The target is a 4,5-dioxygenase from Pseudomonadota.

Target sequence: MKYHAHIYWTSKFEKEIALELRIPLHNNKCGLGKIHDTQVGPHTFPMYQVSFDDSNKNFVEAFLKTHRNGLSILLHQITKEGDLYDHTLGARWLGNELKLNLEIFEEE

Starting minibinder sequence: SNNDYGVLYVRYTAENGKTFTMFVDVDEKLTRQDIREFLIFKGLEPTDKDVEEAYQIYLKDLKEAQ

Modelled complex:
Amino acid sequence: MKYHAHIYWTSKFEKEIALELRIPLHNNKCGLGKIHDTQVGPHTFPMYQVSFDDSNKNFVEAFLKTHRNGLSILLHQITKEGDLYDHTLGARWLGNELKLNLEIFEEE
Amino acid sequence: SNNDYGVLYVRYTAENGKTFTMFVDVDEKLTRQDIREFLIFKGLEPTDKDVEEAYQIYLKDLKEAQ
């Protein structure tokens, strides 16, 4: 099973906190996405993506829960249900839930 | 220093011996005011000397990352 986490920030101070997390995440088998300072896809706040799987899921989720330091984080599995499901009913938020632009997923 | 997926680790040791580490985006262009604000956020009351020294470390680290 494959998973994504999206780590968001709302200020340059929160960005600095989020960037610190990239090091231990990479060192623990995560793939790191690009640093997006503008909206991309459904993400209306700046963020980067973290990719992980069943081999490190328990570590990654425990680490993010403990070390998010006030940041909002979206956690979801990559499923065959599709992106809308994965970012809504199949998703979990650590910290404050942020509004997503879901219209890009409803084009069917 | 640099290496980890576009992140610089800028370490500044103040005269009181405390070390302040800033994690910054290599693709950003930080100003001295940005450095001052980060140091304040980390709990230092920076002098102009503190800001200039930290800024020069940032510039050196950025150059080495390119």

The structures and binding effects described here are computed by a model that predicts and scores the interface, and none has been measured.

The first round changes binder valine 24 to tryptophan, and the variant scores below the starting design. Val24, in the third strand, only grazes target Leu19, and with tryptophan there the model cannot place the binder confidently. A large indole ring probably does not fit where the compact valine sits. The starting design remains the parent, the best design so far, on which the next change is made.

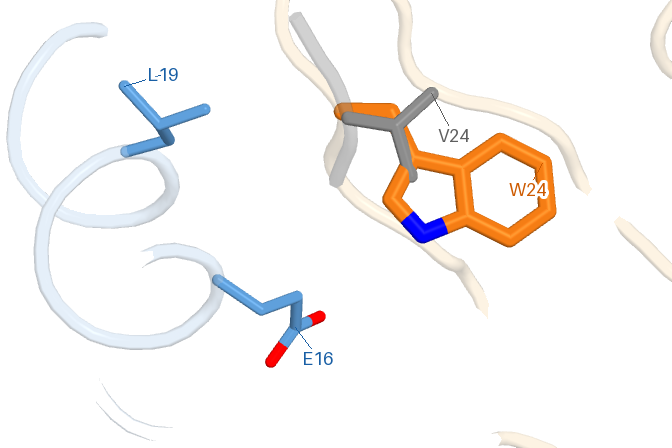
Binder valine 24 to tryptophan, with the old side chain in gray, the new one in orange, and target Glu16 and Leu19 in blue. Throughout, dashed lines are the polar contacts of just the one model drawn; the discussion ignores those that don't recur across predictions.

In round two, binder phenylalanine 41 is changed to arginine, and the modelled interface deteriorates. Phe41 extends from the first helix to rest against target Phe13, whereas the arginine variant has no reliable binding mode. A flexible, charged side chain is presumably a poor substitute in this pairing of aromatic rings, and the change is dropped.

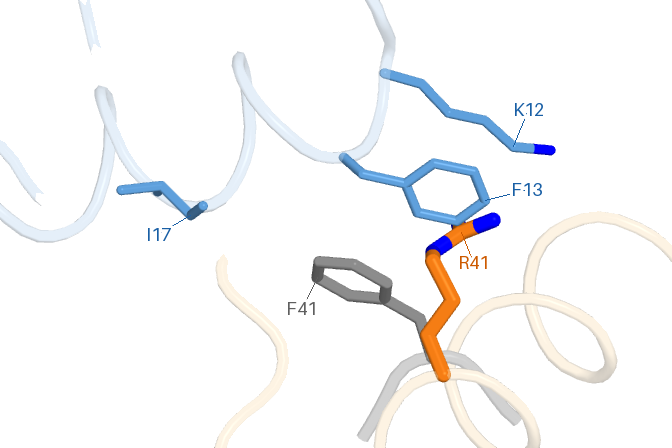
Binder phenylalanine 41 to arginine, laid onto the parent's pose, with target Lys12, Phe13 and Ile17.

Changing binder aspartate 4 to valine in round three gives a better predicted binder. This first-strand position lies against target Ile23 both before and after the change. The likely gain is in the chemistry of that contact, since an isoleucine offers nothing to a carboxylate but makes a good hydrophobic partner for valine. The Val4 variant becomes the parent.

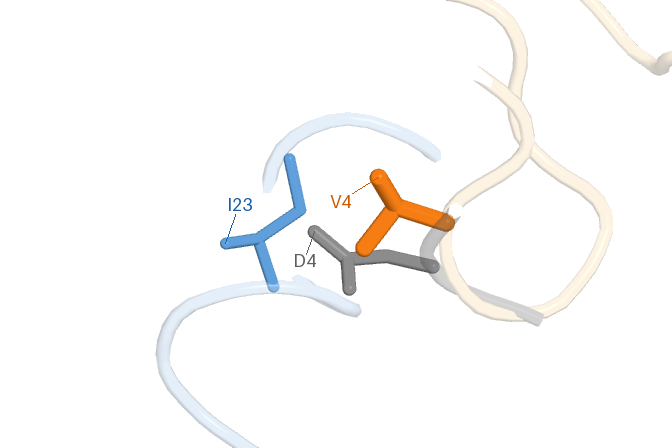
Binder aspartate 4 to valine, beside target Ile23.

Round four changes binder methionine 22 to glutamine and scores far below the parent. Met22, in the third strand, makes only marginal contact with target Glu16, yet the glutamine variant cannot be positioned with confidence. So slight a contact does not explain the loss. Methionine may support the binder's own packing in a way that a polar amide cannot, and it is retained.

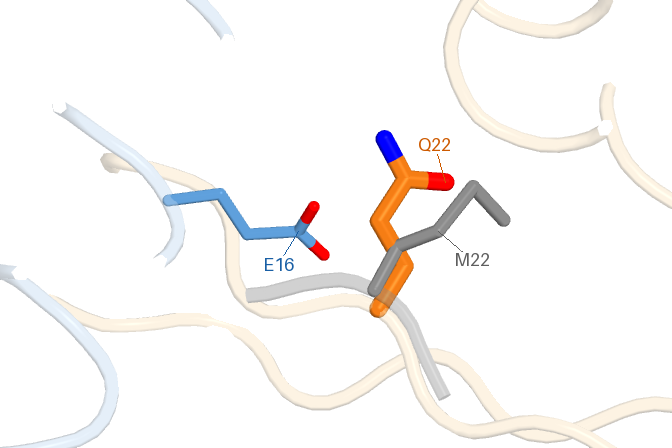
Binder methionine 22 to glutamine, near target Glu16.

The change in round five, binder phenylalanine 41 to glycine, is expected to reduce affinity sharply. It removes the ring that meets target Phe13, and the placement of the binder becomes uncertain. Glycine also tends to destabilize helices, so both lost packing and a looser first helix may contribute. The parent stands.

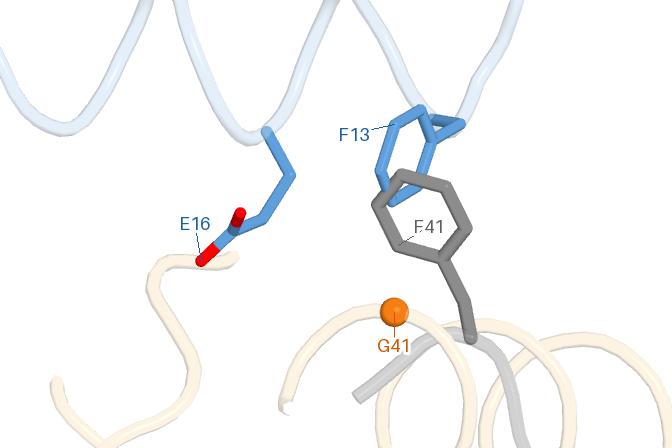
Binder phenylalanine 41 to glycine, with target Phe13 and Glu16.

With binder aspartate 27 changed to lysine in round six, the modelled interface improves. Neither side chain keeps a stable contact with the target from this loop position, so direct contacts do not account for the result. One possibility is that lysine eases repulsion in an acidic stretch of the binder that includes Asp25 and Glu28. Lys27 is carried forward alongside Val4.

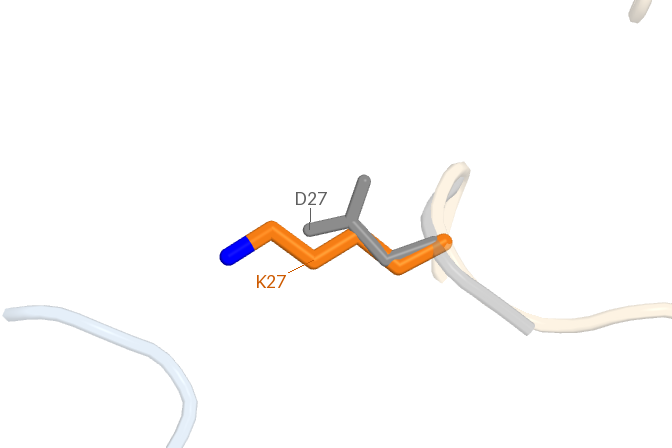
Binder aspartate 27 to lysine, with no target residue close enough to be drawn.

Round seven takes binder phenylalanine 38 to leucine, and the result is markedly inferior by the score. From the first helix, Phe38 lies across target Lys12, Phe13 and Glu16, while leucine reaches only Glu16. Hydrophobic character alone appears insufficient here: the broad ring seems necessary to cover the target's phenylalanine and the aliphatic stem of its lysine. Phe38 stays.

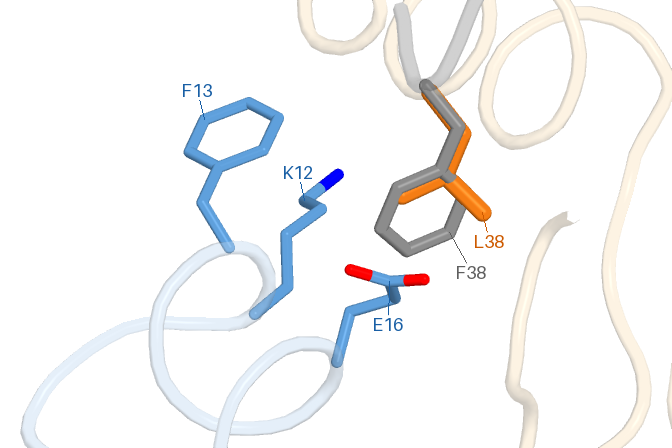
Binder phenylalanine 38 to leucine, with target Lys12, Phe13 and Glu16.

In round eight, changing binder aspartate 34 to asparagine yields a much poorer predicted binder. Asp34, also in the first helix, forms a salt bridge with target Lys12, whereas asparagine makes no lasting contact with the target. Because the two side chains are nearly the same size and shape, the comparison points to the negative charge as the important feature. The change is discarded.

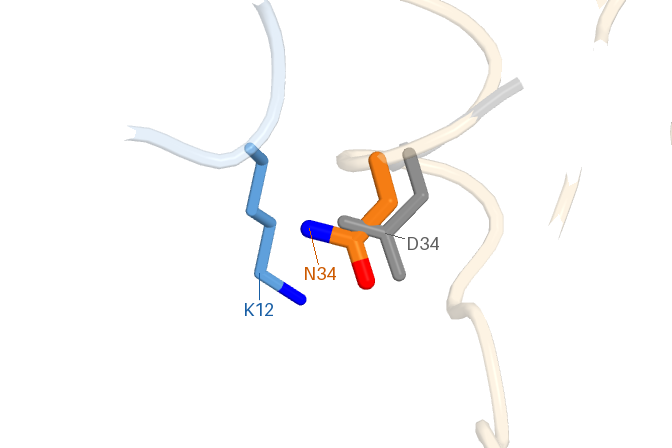
Binder aspartate 34 to asparagine, beside target Lys12.

Round nine changes binder methionine 22 to glutamine in the parent that now carries Lys27, and the variant again scores far below its parent. As before, a faint contact with target Glu16 gives way to a complex that cannot be modelled confidently. The altered loop evidently does not compensate for whatever methionine provides, and Met22 is kept.

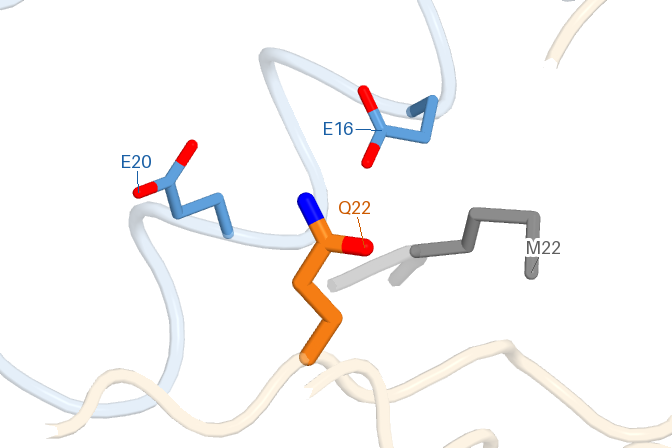
Binder methionine 22 to glutamine, laid onto the parent's pose, with target Glu16 and Glu20.

The tenth round, binder glutamate 28 to aspartate, is expected to enhance affinity. This loop residue keeps its salt bridge with target Lys15 while becoming one methylene shorter. It also comes close to the like-charged target Asp37, and binder Asp25 loses a packing contact with target Ile35, so the contacts offer no clear reason for the gain. A shorter side chain might hold the salt bridge at a smaller cost in flexibility. Asp28 joins Val4 and Lys27 in the parent.

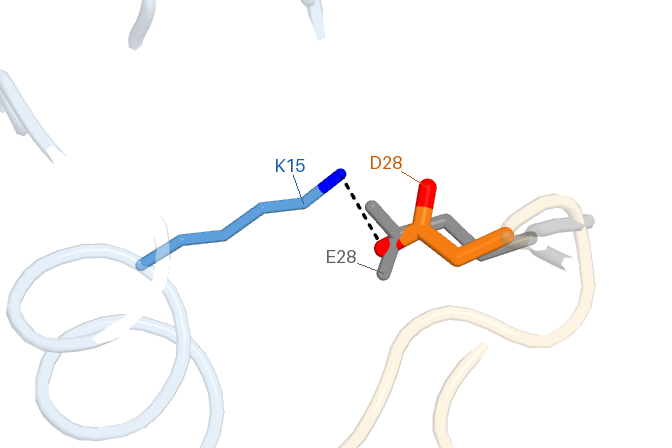
Binder glutamate 28 to aspartate, beside target Lys15.

When round eleven changes binder phenylalanine 41 to methionine, the modelled interface deteriorates severely. In the current parent, Phe41 touches both Phe13 and Ile17 of the target. Methionine keeps only the Phe13 contact, and binder Glu37 no longer packs against target Lys12. The rigid ring may both span the hydrophobic patch and help seat the neighboring turn of helix, which a flexible nonpolar chain does less well. The parent is unchanged.

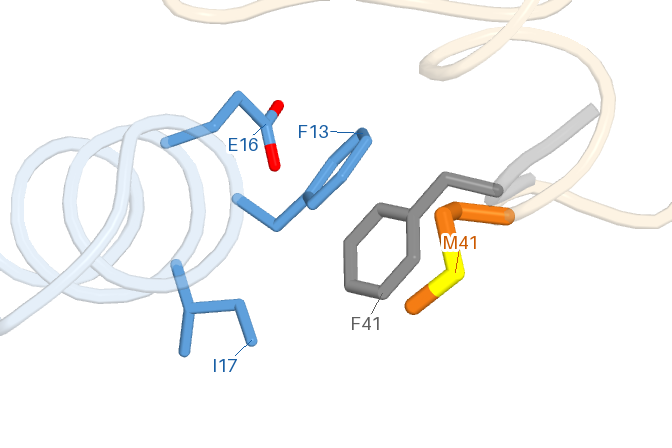
Binder phenylalanine 41 to methionine, with target Phe13, Glu16 and Ile17.

Round twelve, binder methionine 22 to asparagine, produces a far poorer predicted binder. Methionine does little more than brush target Glu16, but with asparagine the model finds no dependable arrangement of the two chains. The shorter amide thus behaves like glutamine, which is consistent with a structural need for a nonpolar residue in this strand, though it does not prove one. Met22 remains.

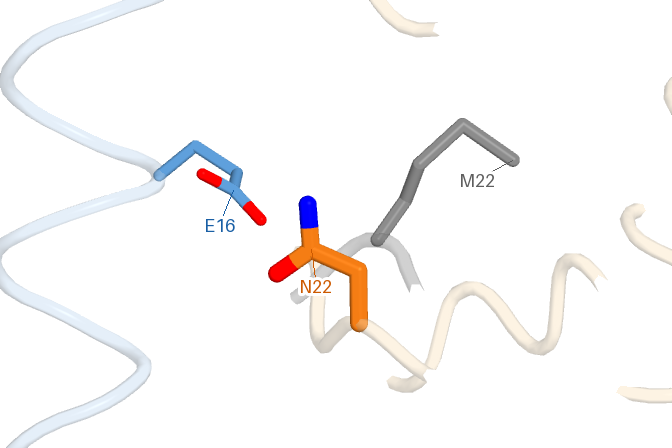
Binder methionine 22 to asparagine, laid onto the parent's pose, near target Glu16.

In round thirteen, binder aspartate 28 is changed to tyrosine, and the variant scores far below the parent. Asp28 pairs with target Lys15, whereas the tyrosine variant has no well-defined position on the target. A neutral residue should relieve any repulsion from target Asp37, but the lost salt bridge, the added bulk or both apparently outweigh that relief. The aspartate is retained.

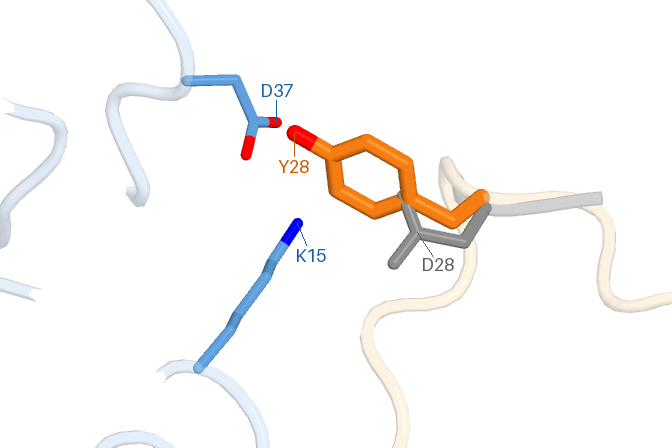
Binder aspartate 28 to tyrosine, laid onto the parent's pose, with target Lys15 and Asp37.

Changing binder glutamate 37 to lysine in round fourteen is expected to reduce affinity greatly. Glu37, in the first helix, rests against target Lys12 and Phe13 and forms a salt bridge with the former. After the charge reversal, no confident complex is predicted. The probable cause is that an attraction to target Lys12 becomes a repulsion, and the change is not kept.

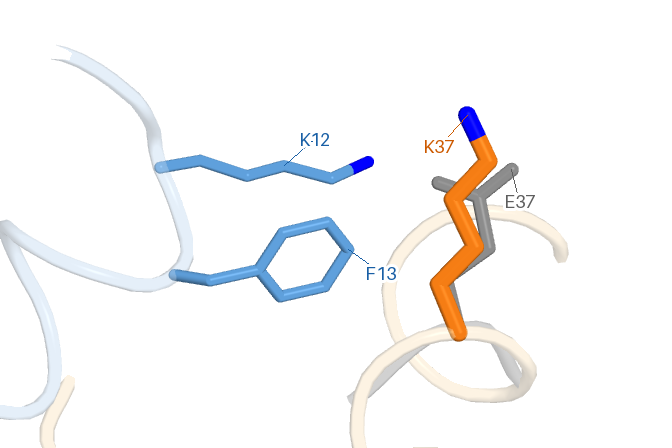
Binder glutamate 37 to lysine, laid onto the parent's pose, with target Lys12 and Phe13.

Round fifteen changes binder tyrosine 9 to arginine, and this variant is superior to the parent by the score. Tyr9, in the second strand, lies against target Ile23, while arginine has no persistent contact with the target. Elsewhere, however, binder Val7 gains packing against target Arg22, and binder Asp25 recovers its contact with target Ile35. The benefit may therefore be indirect, with the strands settling more closely onto the target once the tyrosine is gone. Arg9 is carried forward.

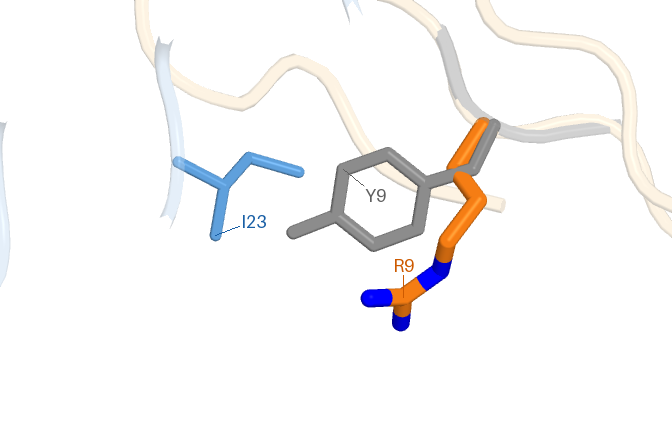
Binder tyrosine 9 to arginine, near target Ile23.

In round sixteen, binder phenylalanine 41 is changed to arginine in this updated parent, and the modelled interface deteriorates greatly. Arginine still touches target Phe13 but loses the contact with target Ile17, and binder Glu37 loses both its packing and its salt bridge with target Lys12. Besides covering the hydrophobic patch less fully, the new positive charge may draw Glu37, one helical turn away, from its partner. Phe41 is kept.

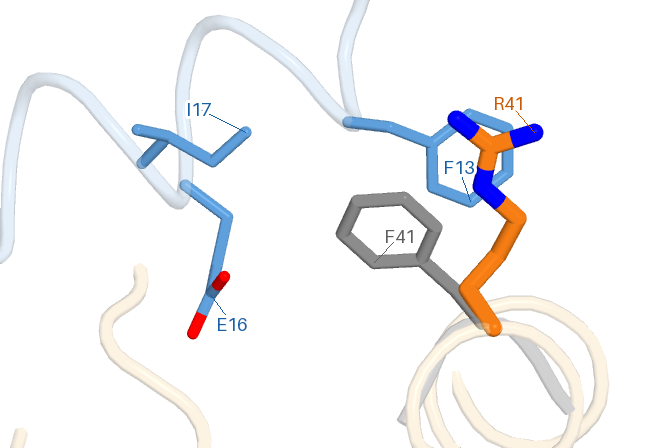
Binder phenylalanine 41 to arginine, with target Phe13, Glu16 and Ile17.

The best design overall is the variant from round fifteen, which scores far above the starting design and has a confidently predicted interface. It carries four changes: aspartate 4 to valine, tyrosine 9 to arginine, aspartate 27 to lysine and glutamate 28 to aspartate.

Final minibinder sequence: SNNVYGVLRVRYTAENGKTFTMFVDVKDKLTRQDIREFLIFKGLEPTDKDVEEAYQIYLKDLKEAQ

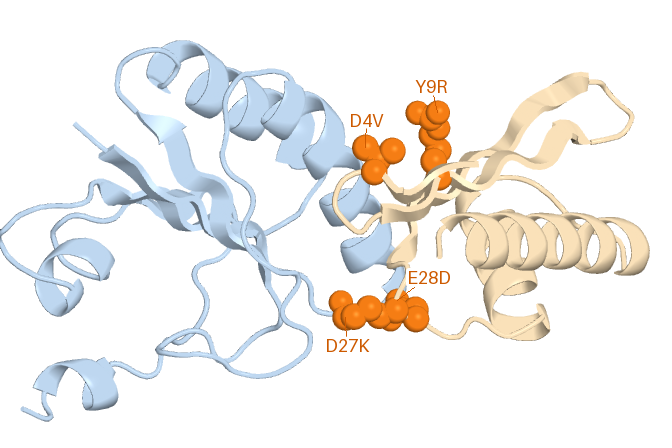
The whole final complex, with the target in pale blue, the binder in pale orange, and the side chains that differ from the start as orange spheres.

Against this target, the predictions favor a binder that covers the helical surface from target Lys12 to His26 with hydrophobic packing flanked by matched charges. In the binder's first helix they favor phenylalanine at both 38 and 41, where the rings meet target Phe13 and Phe41 also reaches target Ile17. Binder positions 34 and 37 are best left acidic to pair with target Lys12. Binder position 28 likewise suits an acid facing target Lys15, with aspartate preferred to glutamate. At binder position 4, a small hydrophobic residue is favored over an acid against target Ile23.

Other binder residues share the modelled interface but are never varied, so their preferences remain untested. Tyr5 hydrogen bonds with target Arg22 and His26 and rests on target Leu32, while Val7 meets target Leu19 and Arg22. Binder Phe23 lies across target Glu16, Leu19, Glu20 and Ile23. Binder Asp25 and Lys42 form salt bridges with target Lys15 and Glu16, respectively.

Among binder positions with little or no target contact, the predictions favor arginine at 9, methionine at 22, valine at 24 and lysine at 27. They disfavor polar amides at 22, bulky aromatics at 24 or 28, neutralizing or reversing the charges that face target Lys12, and giving up either phenylalanine of the first helix, even for a hydrophobic substitute such as leucine at 38 or methionine at 41.